# Reshaping a minibinder against a DUF4252 domain-containing protein

A phenylalanine juts from a short helix of the target, a DUF4252 domain-containing protein. Beside it lie a second phenylalanine and a methionine, and a strand leads from this nonpolar patch toward more polar ground. The starting design, a helical minibinder of 90 residues, meets the site with its first two helices.

Target sequence: MKRIATIFFCFFVLSSFAQKENFKTFYQSNKDRAEVSLNIPSFFANMFISDEDTDEFGVFLKKSKNYKIMVFNNNMASVQKDFKKFARRNNLKTLVRVKDGKERVTVYFRKTKDRIKEIIVNVHDKSDEMVLLGIKTNLTMDELSAMVEASTKNGSVAVN

Starting binder: SSRELAAFLQRSGILVLRILAERQDEPDGNDDADEAMAFIDDIADYPAGKVGDRALANRFLDAAEREVRGFRNEGIRRRFLDLIERLRAQ

Predicted starting complex, target first:
């Protein structure tokens, strides 16, 4: 009885831990709803980036392992609702939130221990299309902060 | 157009396979293979599903198989051949 209860408790704890979903899971579950769904290898994407890029953006790009892009052009309100539920259930933190007219950009991140493992960019225009960009990475908080500071210096992203 | 996008994606897919062929023995070669397989899987869906053109999808898979058969890494080659066979059966 005591051993069986211990096994069930350990299984329940492992199941609870395993229930957290990364963006790959959202991608796979929702790719049929997207007009375009692409998992792009970083080794391919990085070929189109300037070799002269030596700033914090360049460090970020070299530490990115893949990109998952989803473009939705119908049922966008429903997809946005489902993504927000996904973000809440998986305790994604918001890094940046920007509004520019009808366009809204929210940047989420997932931290595991002392590393940033995922960055998710949600771009939503009420009347046009919705884009999700998931970036698998392995940054420290210092590296993320440096990249954000570099981006805001160039007028790209506001820091919260 | 959808057909033009399919052609671009197919050319990109073949280029990815050619790059992977040169990277298979690098320390991250298996991770690169995993990412390339996901990309090929996504591209193969587009002509058949979004364009409604199975023949275009099959031509891509034939071209991809020709590249994959040239892979020097047996394990990675097998993984890609299994993927292509699965995609043809869809």
């Amino acid at each position: 009885m005591k051993r069986i209860a211990t096994i069930f408790f350990c299984f329940f704890v492992l199941s609870s831990f395993a229930q957290k979903e990364n963006f790959k899971t959202f991608y796979q579950s929702n790719k049929d709803r997207a007009e375009v769904s692409l998992n792009i290898p970083s080794f391919f994407a990085n070929m189109f980036i300037s070799d002269e890029d030596t700033d914090e953006f360049g460090v970020f790009l070299k530490k990115s392992k893949n990109y998952k892009i989803m473009v939705f052009n119908n049922n966008m309100a429903s997809v946005q609702k489902d993504f927000k539920k996904f973000a809440r259930r998986n305790n994604l933190k918001t890094l940046v939130r920007v509004k520019d007219g009808k366009e809204r950009v929210t940047v989420y991140f997932r931290k595991t221990k002392d590393r940033i493992k995922e960055i998710i960019v949600n771009v939503h225009d009420k009347s046009d299309e919705m884009v999700l960009l998931g970036i698998k990475t392995n940054l420290t908080m210092d590296e993320l902060s440096a990249m954000v500071e570099a981006s805001t210096k160039n007028g790209s992203v506001a820091v919260n | 157009s959808s057909r033009e996008l399919a052609a671009f994606l197919q050319r990109s897919g073949i280029l990815v396979l050619r790059i992977l062929a040169e990277r298979q023995d690098e320390p991250d070669g298996n991770d690169d293979a995993d990412e390339a397989m996901a990309f090929i899987d996504d591209i193969a869906d587009y002509p058949a599903g979004k364009v409604g053109d199975r023949a275009l999808a099959n031509r891509f898979l034939d071209a991809a198989e020709r590249e994959v058969r040239g892979f020097r890494n047996e394990g990675i080659r097998r993984r890609f051949l299994d993927l292509i066979e699965r995609l043809r059966a869809q």

All structures here are predicted, and every verdict on binding is computed from their interfaces rather than measured. Each variant is built on the template, the best design so far, and compared with it. Changes always refer to binder residues.

## Arg23Phe + Asp32Arg + Asp42Tyr

Arg23 in helix 1 and Asp32 in helix 2 both rest against the target's Phe43. Asp42, further along helix 2, forms a salt bridge with target Lys31, hydrogen-bonds to Tyr27 and the Asn39 backbone, and touches Leu38.

The variant is far less likely to bind, by the model, and is discarded. It has no reliable placement on the target. Losing the polar network of Asp42 may contribute, but the three changes cannot be separated.

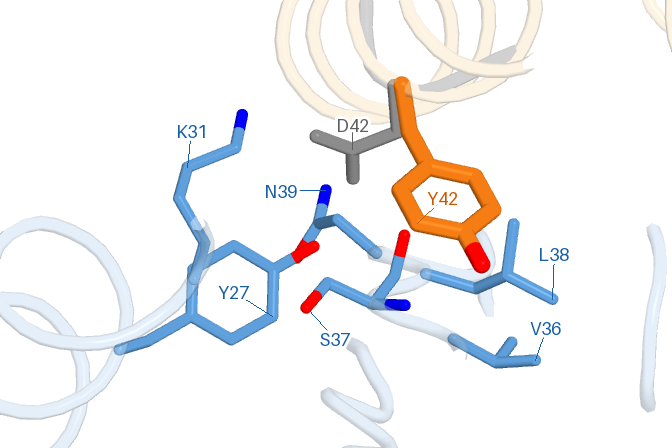
Asp42Tyr, overlaid on the template's pose near target Tyr27, Lys31, Leu38 and Asn39, with the old side chain gray, the new one orange and target residues blue. Only one of the repeated predictions is pictured each time, with dashes for its possible hydrogen bonds; the text goes by what most predictions agree on, which may be fewer bonds.

## Val16Leu

Val16, in helix 1, sits against the target's Phe43 and Phe44. Leucine is predicted to be tolerated, with no gain, so the template stays. It keeps both rings and reaches target Pro41, while Asp42 loses touch with target Leu38. There seems to be room for a slightly longer aliphatic side chain.

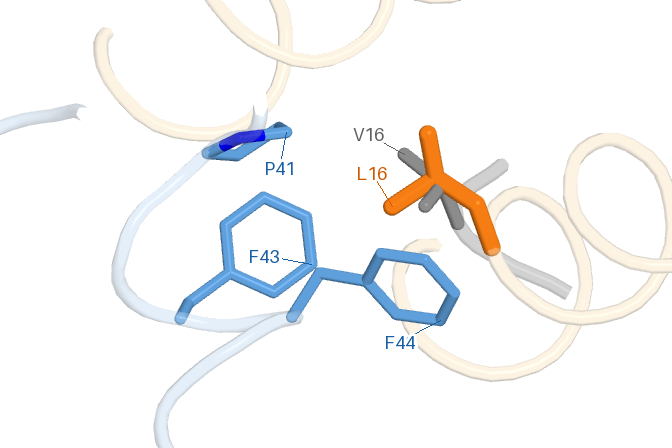
Val16Leu beside target Pro41, Phe43 and Phe44.

## Leu5Tyr + Ser12Tyr + Lys50Leu

In helix 1, Leu5 grazes target Val36 and Ser12 lies against Phe44. Lys50, in helix 2, hydrogen-bonds to the backbone of target Ala34 and leans on Glu35.

Together the changes are predicted to be severely damaging, and they are dropped. No dependable complex emerges. Tyrosine may crowd the space that serine occupies, and leucine cannot supply lysine's hydrogen bond, though neither explanation is tested alone.

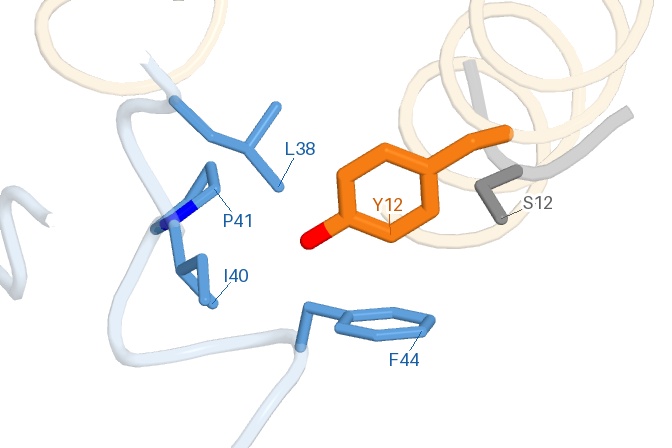
Ser12Tyr with target Leu38, Ile40, Pro41 and Phe44.

## Leu20Trp

Leu20, in helix 1, has no lasting contact with the target. With tryptophan, predicted binding is about the same, and leucine is retained. The new ring only brushes target Phe43. Binder Ala36 gains contact with that residue as Arg23 loses it, suggesting that the packing is rearranged without being improved.

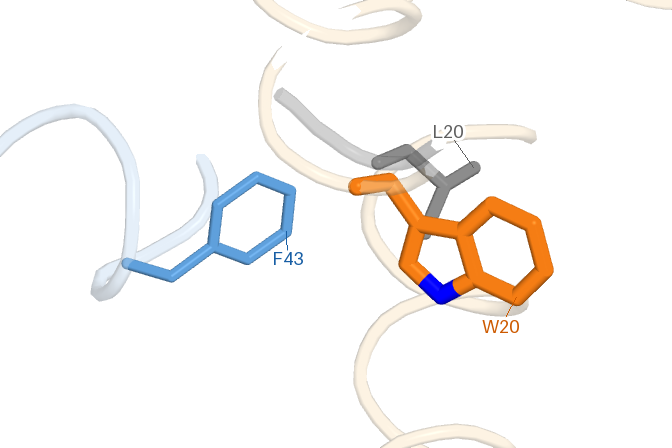
Leu20Trp near target Phe43.

## Ala36Trp + Asp42Met

Ala36, in helix 2, lightly touches target Pro41 and Phe43, while Asp42 holds its polar network around Tyr27, Lys31 and Asn39. The model makes this pair much less likely to bind, and it is set aside. The binder's position becomes uncertain. Excess bulk at 36 or lost polarity at 42 could each be responsible.

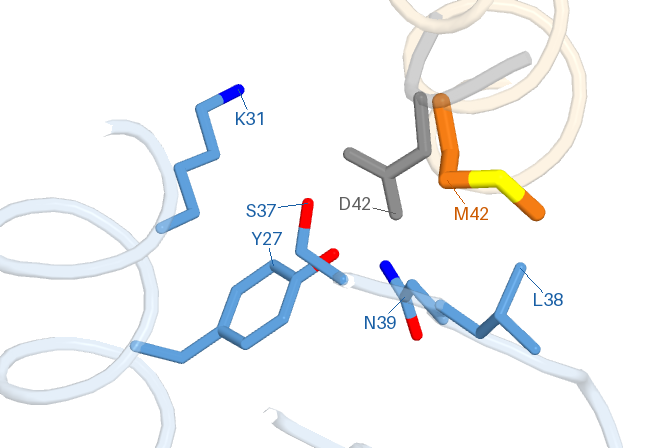
Asp42Met among target Tyr27, Lys31, Ser37, Leu38 and Asn39.

## Val16Trp

Tryptophan replaces the valine that meets target Phe43 and Phe44. The variant is predicted to bind far worse, so valine stays. No convincing bound arrangement is found. Since leucine is accepted here, the likely problem is size: a rigid double ring may hold helix 1 away from the patch.

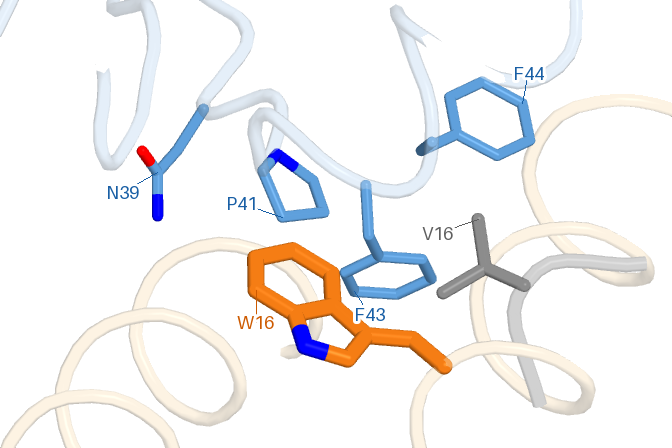
Val16Trp with target Asn39, Pro41, Phe43 and Phe44.

## Leu20Met + Asp42Gln

Leu20 stands clear of the target, whereas Asp42 engages Tyr27, Lys31, Leu38 and Asn39. The combination is predicted to be tolerated but does not displace the template.

Met20 skims target Phe43. Gln42 gives up the salt bridge and the Tyr27 bond, yet keeps the Leu38 contact and the hydrogen bond to the Asn39 backbone. New hydrogen bonds, from binder Ser2 to target Glu35 and from binder Glu35 to target Ser42, may compensate. Hydrogen bonding to the strand perhaps matters more at 42 than charge does.

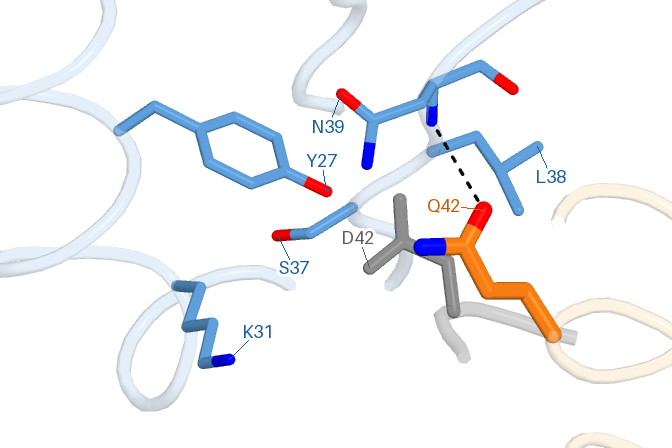
Asp42Gln beside target Tyr27, Lys31, Leu38 and Asn39.

## Asp32Trp + Asp45Ser + Lys50His

All three positions belong to helix 2. Asp32 touches target Phe43, Asp45 has no steady partner, and Lys50 reaches Ala34 and Glu35. Binding is predicted to be worse, and the template is unchanged. Histidine may be too short to replace lysine, but without a trustworthy pose the cause remains open.

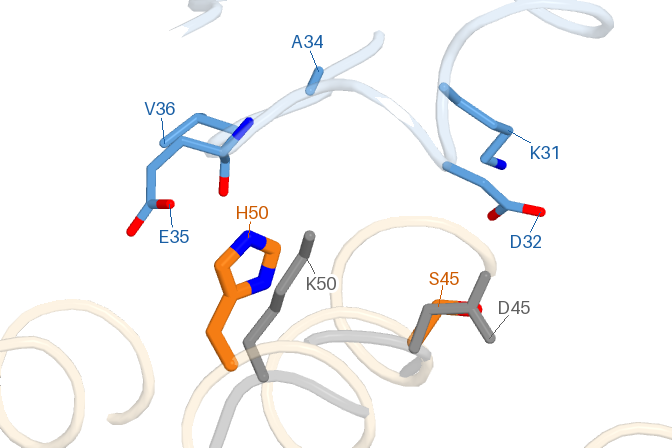
Lys50His and Asp45Ser near target Lys31, Asp32, Ala34 and Glu35.

## Ile19Tyr

Ile19, in helix 1, nestles against target Phe43 and Met47. Tyrosine is predicted to be damaging and is not kept. The model no longer places the binder with confidence, plausibly because a long ring with a polar tip fits poorly where a compact aliphatic group sits.

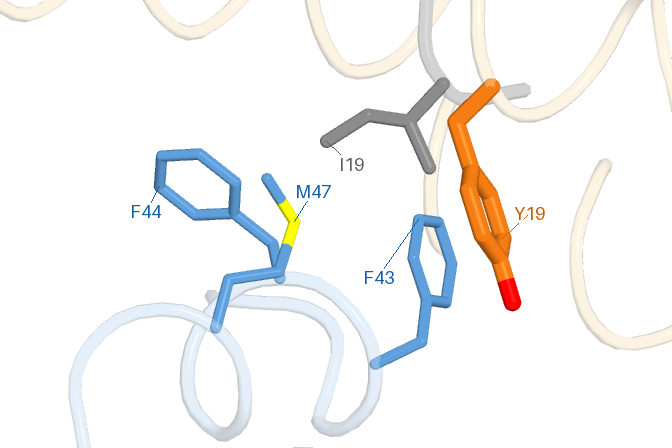
Ile19Tyr with target Phe43, Phe44 and Met47.

## Leu9Asn + Ile19Thr + Asp42Ile

Leu9, in helix 1, covers target Leu38, Ile19 meets Phe43 and Met47, and Asp42 bonds to Tyr27, Lys31 and Asn39. This variant is far less likely to bind, by the model, and is abandoned. It finds no settled pose. Two nonpolar contacts turn polar and a polar one turns nonpolar, so mismatched chemistry is a reasonable inference.

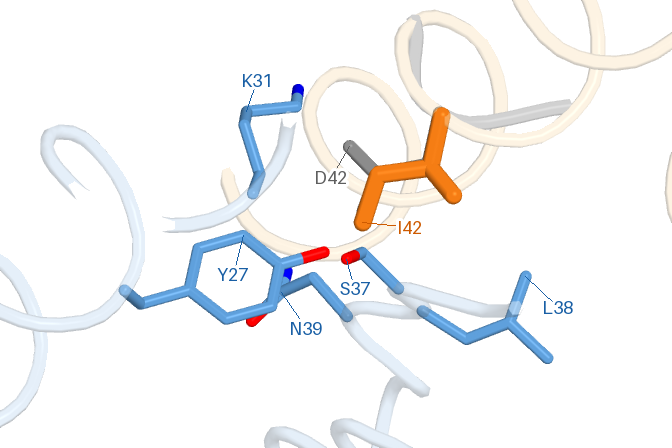
Asp42Ile, overlaid on the template's pose near target Tyr27, Lys31, Leu38 and Asn39.

## Glu26Gly

Glu26 lies in the loop after helix 1, without a steady target contact. The change is predicted to be advantageous, and this variant becomes the template. Glycine makes no contact either, so the interface offers no explanation. Its backbone freedom might help the loop turn between the helices.

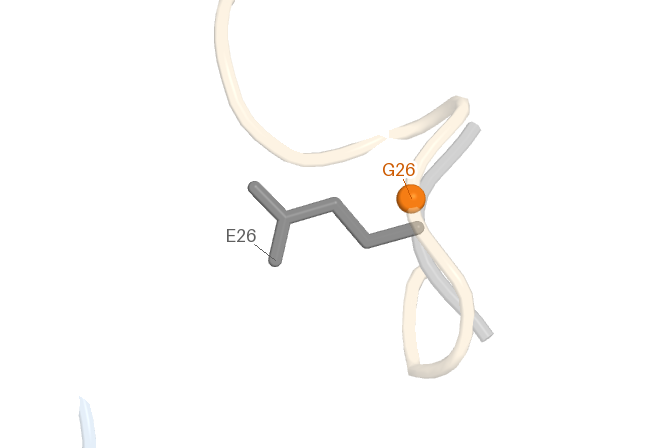
Glu26Gly, with no target residue near enough to draw.

## Phe8Leu + Leu15Val + Gly49Arg

Leu15, in helix 1, touches target Phe44. Phe8 in that helix and Gly49 in helix 2 have no regular partners on the target. Predicted binding hardly moves, and none of the changes is adopted. Val15 still meets Phe44, Leu8 stays off the target and Arg49 only grazes Asp32, leaving the interface much as it was.

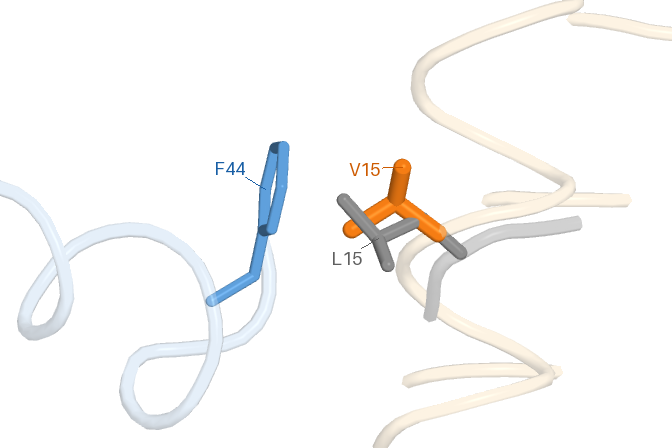
Leu15Val beside target Phe44.

## Arg3Tyr + Gly49Arg

Neither Arg3, near the start of helix 1, nor Gly49 holds on to the target. The pair is predicted to be tolerated, without enough benefit to be kept. Tyr3 remains apart from the target. Arg49 brushes target Lys31, Asp32, Ala34 and Ser37 but forms no salt bridge, which may be why it adds little.

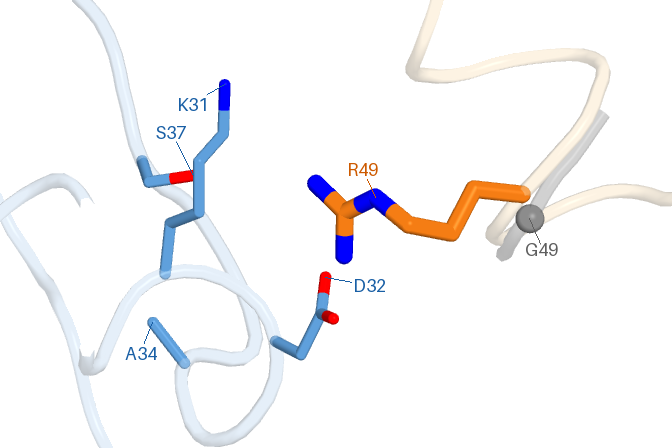
Gly49Arg near target Lys31, Asp32, Ala34 and Ser37.

## Ile19Leu + Gly49Arg + Phe71Ile

Ile19 contacts target Phe43 and Met47, while Gly49 and the loop residue Phe71 make no steady contact. By the model, the variant is about as likely to bind as the template, which stays.

Leu19 keeps both partners and adds target Phe44; Arg49 and Ile71 engage nothing. Binder Lys50 trades its bond to target Ala34 for a salt bridge with target Glu35. Unlike tyrosine, leucine appears to preserve the aliphatic fit at 19.

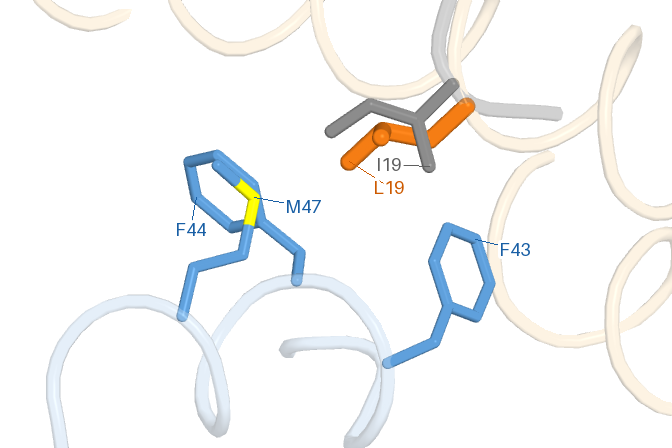
Ile19Leu with target Phe43, Phe44 and Met47.

## Arg3Tyr + Phe8Ile + Phe80Leu

Arg3 and Phe8 in helix 1 and Phe80 in helix 4 all lack steady target contacts. The variant is predicted to bind better and becomes the template.

The new side chains also stay off the target, but other contacts shift. Binder Val16 reaches target Pro41, Asp31 forms a salt bridge with target Lys65, and binder Glu35 gains a hydrogen bond to the Ser42 backbone while losing one to Asn66. Repacking within the binder may adjust how its helices sit, although no single change can claim the effect.

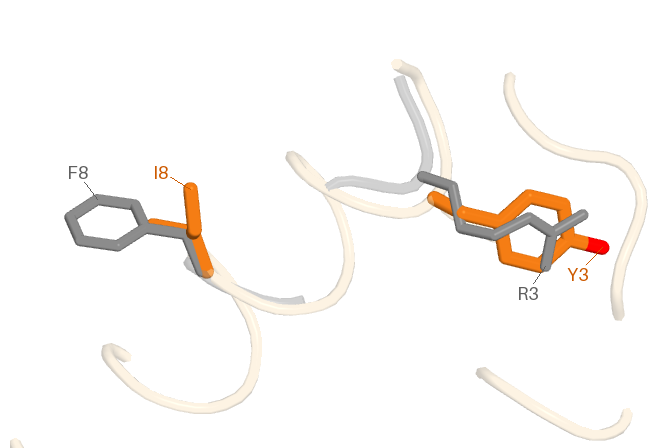
Arg3Tyr and Phe8Ile, with no target residue close enough to show.

## Ile8Leu + Leu15Val

Ile8 is off the interface, and Leu15 rests on target Phe44. The model rates this variant less likely to bind, so it is dropped. Val15 keeps Phe44, but Val16 loses target Pro41 and binder Glu35 loses its hydrogen bonds to Ser42. Both new residues were tolerated in an earlier combination, so their effect probably depends on the surrounding packing.

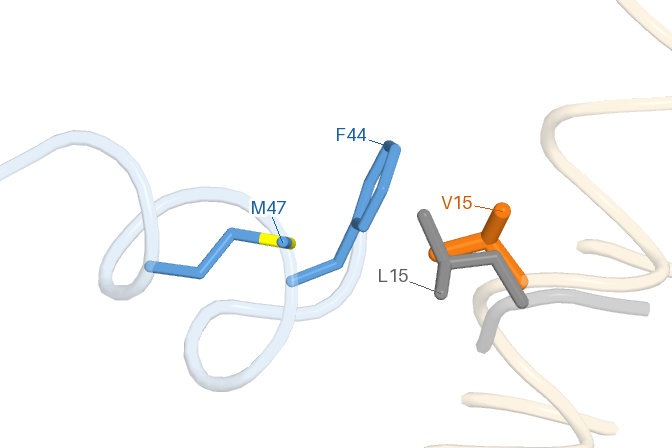
Leu15Val near target Phe44 and Met47.

## Leu15Val + Pro47Ile

Leu15 contacts target Phe44, and Pro47, in helix 2, has no steady target partner. This pairing is predicted to be advantageous and is carried forward as the template.

Val15 maintains its contact and Ile47 makes none, while binder Asp45 gains a salt bridge with target Lys31. Removing proline may let this part of helix 2 settle differently. Leu15Val has now accompanied neutral, worse and better predictions, so valine is not evidently the source of the gain.

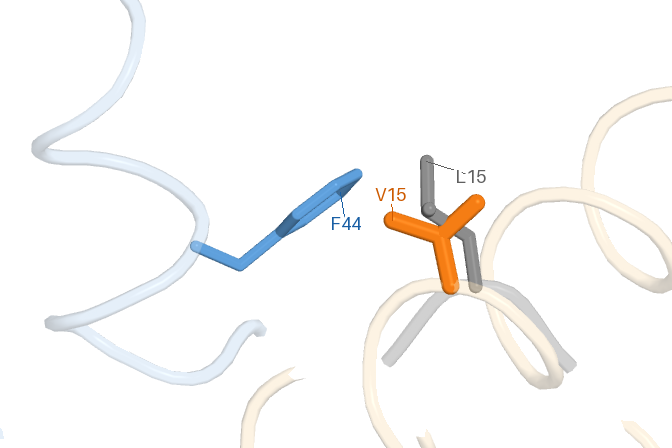
Leu15Val against target Phe44.

## Ile19Met + Glu35Lys + Asp45Gln

Ile19 meets target Phe43 and Met47. Binder Glu35, in helix 2, touches target Pro41 and hydrogen-bonds to Ser42 and the Asn66 backbone, while Asp45 pairs with Lys31. The variant is predicted to bind worse and is not adopted.

Met19 keeps its neighbors and adds target Phe44. Lys35 bonds to the backbone of target Lys65 but loses the hydrogen bonds to Ser42 and Asn66, and Gln45 only brushes Lys31. The loss of acidic groups beside target lysines seems the likelier cause.

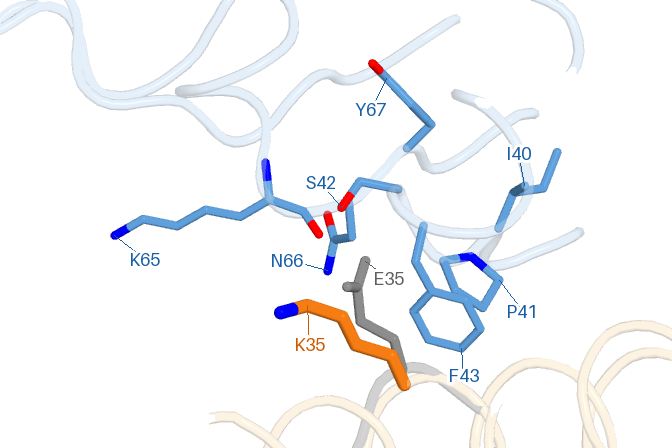
Glu35Lys among target Pro41, Ser42, Lys65 and Asn66.

## The resulting design

The best design is the Leu15Val + Pro47Ile variant, which also inherits Arg3Tyr, Phe8Ile, Glu26Gly and Phe80Leu. It is predicted to bind far better than the starting design, with a confidently modelled interface. Of its changed residues, only Val15 steadily touches the target.

Final binder: SSYELAAILQRSGIVVLRILAERQDGPDGNDDADEAMAFIDDIADYIAGKVGDRALANRFLDAAEREVRGFRNEGIRRRLLDLIERLRAQ

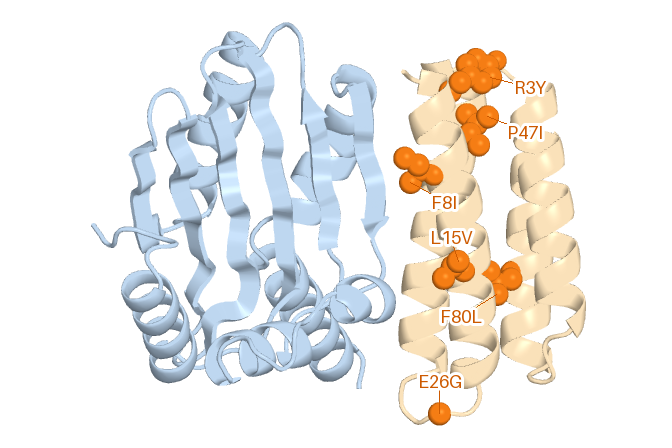
The final complex, with the target pale blue, the binder pale orange and side chains that differ from the start as orange spheres.

## What the target asks of a binder

The predictions favor modest aliphatic side chains against target Phe43, Phe44 and Met47: valine or leucine at binder positions 15 and 16, and isoleucine or leucine at 19. Ser12, Arg23 and Asp32 border this patch. Binder Leu9 covers target Leu38, and Ala38 and Phe39 lie along Asn39, with Phe39 also reaching Pro41.

Around these contacts, the model prefers polar partners: binder Glu35 for target Ser42 and Asn66, Asp45 for Lys31, and Lys50 for Ala34 and Glu35. Position 42 appears to need a side chain that can hydrogen-bond to the Asn39 backbone, as aspartate and glutamine do.

The clearest things to avoid are large aromatic residues, namely tryptophan at 16 and tyrosine at 19. Hydrophobic residues at 42 and lysine at 35 are also suspect, though they appear only in combinations. With the contact residues in place, the predicted gains come with changes mostly away from the interface, which may improve how the binder presents its two helices.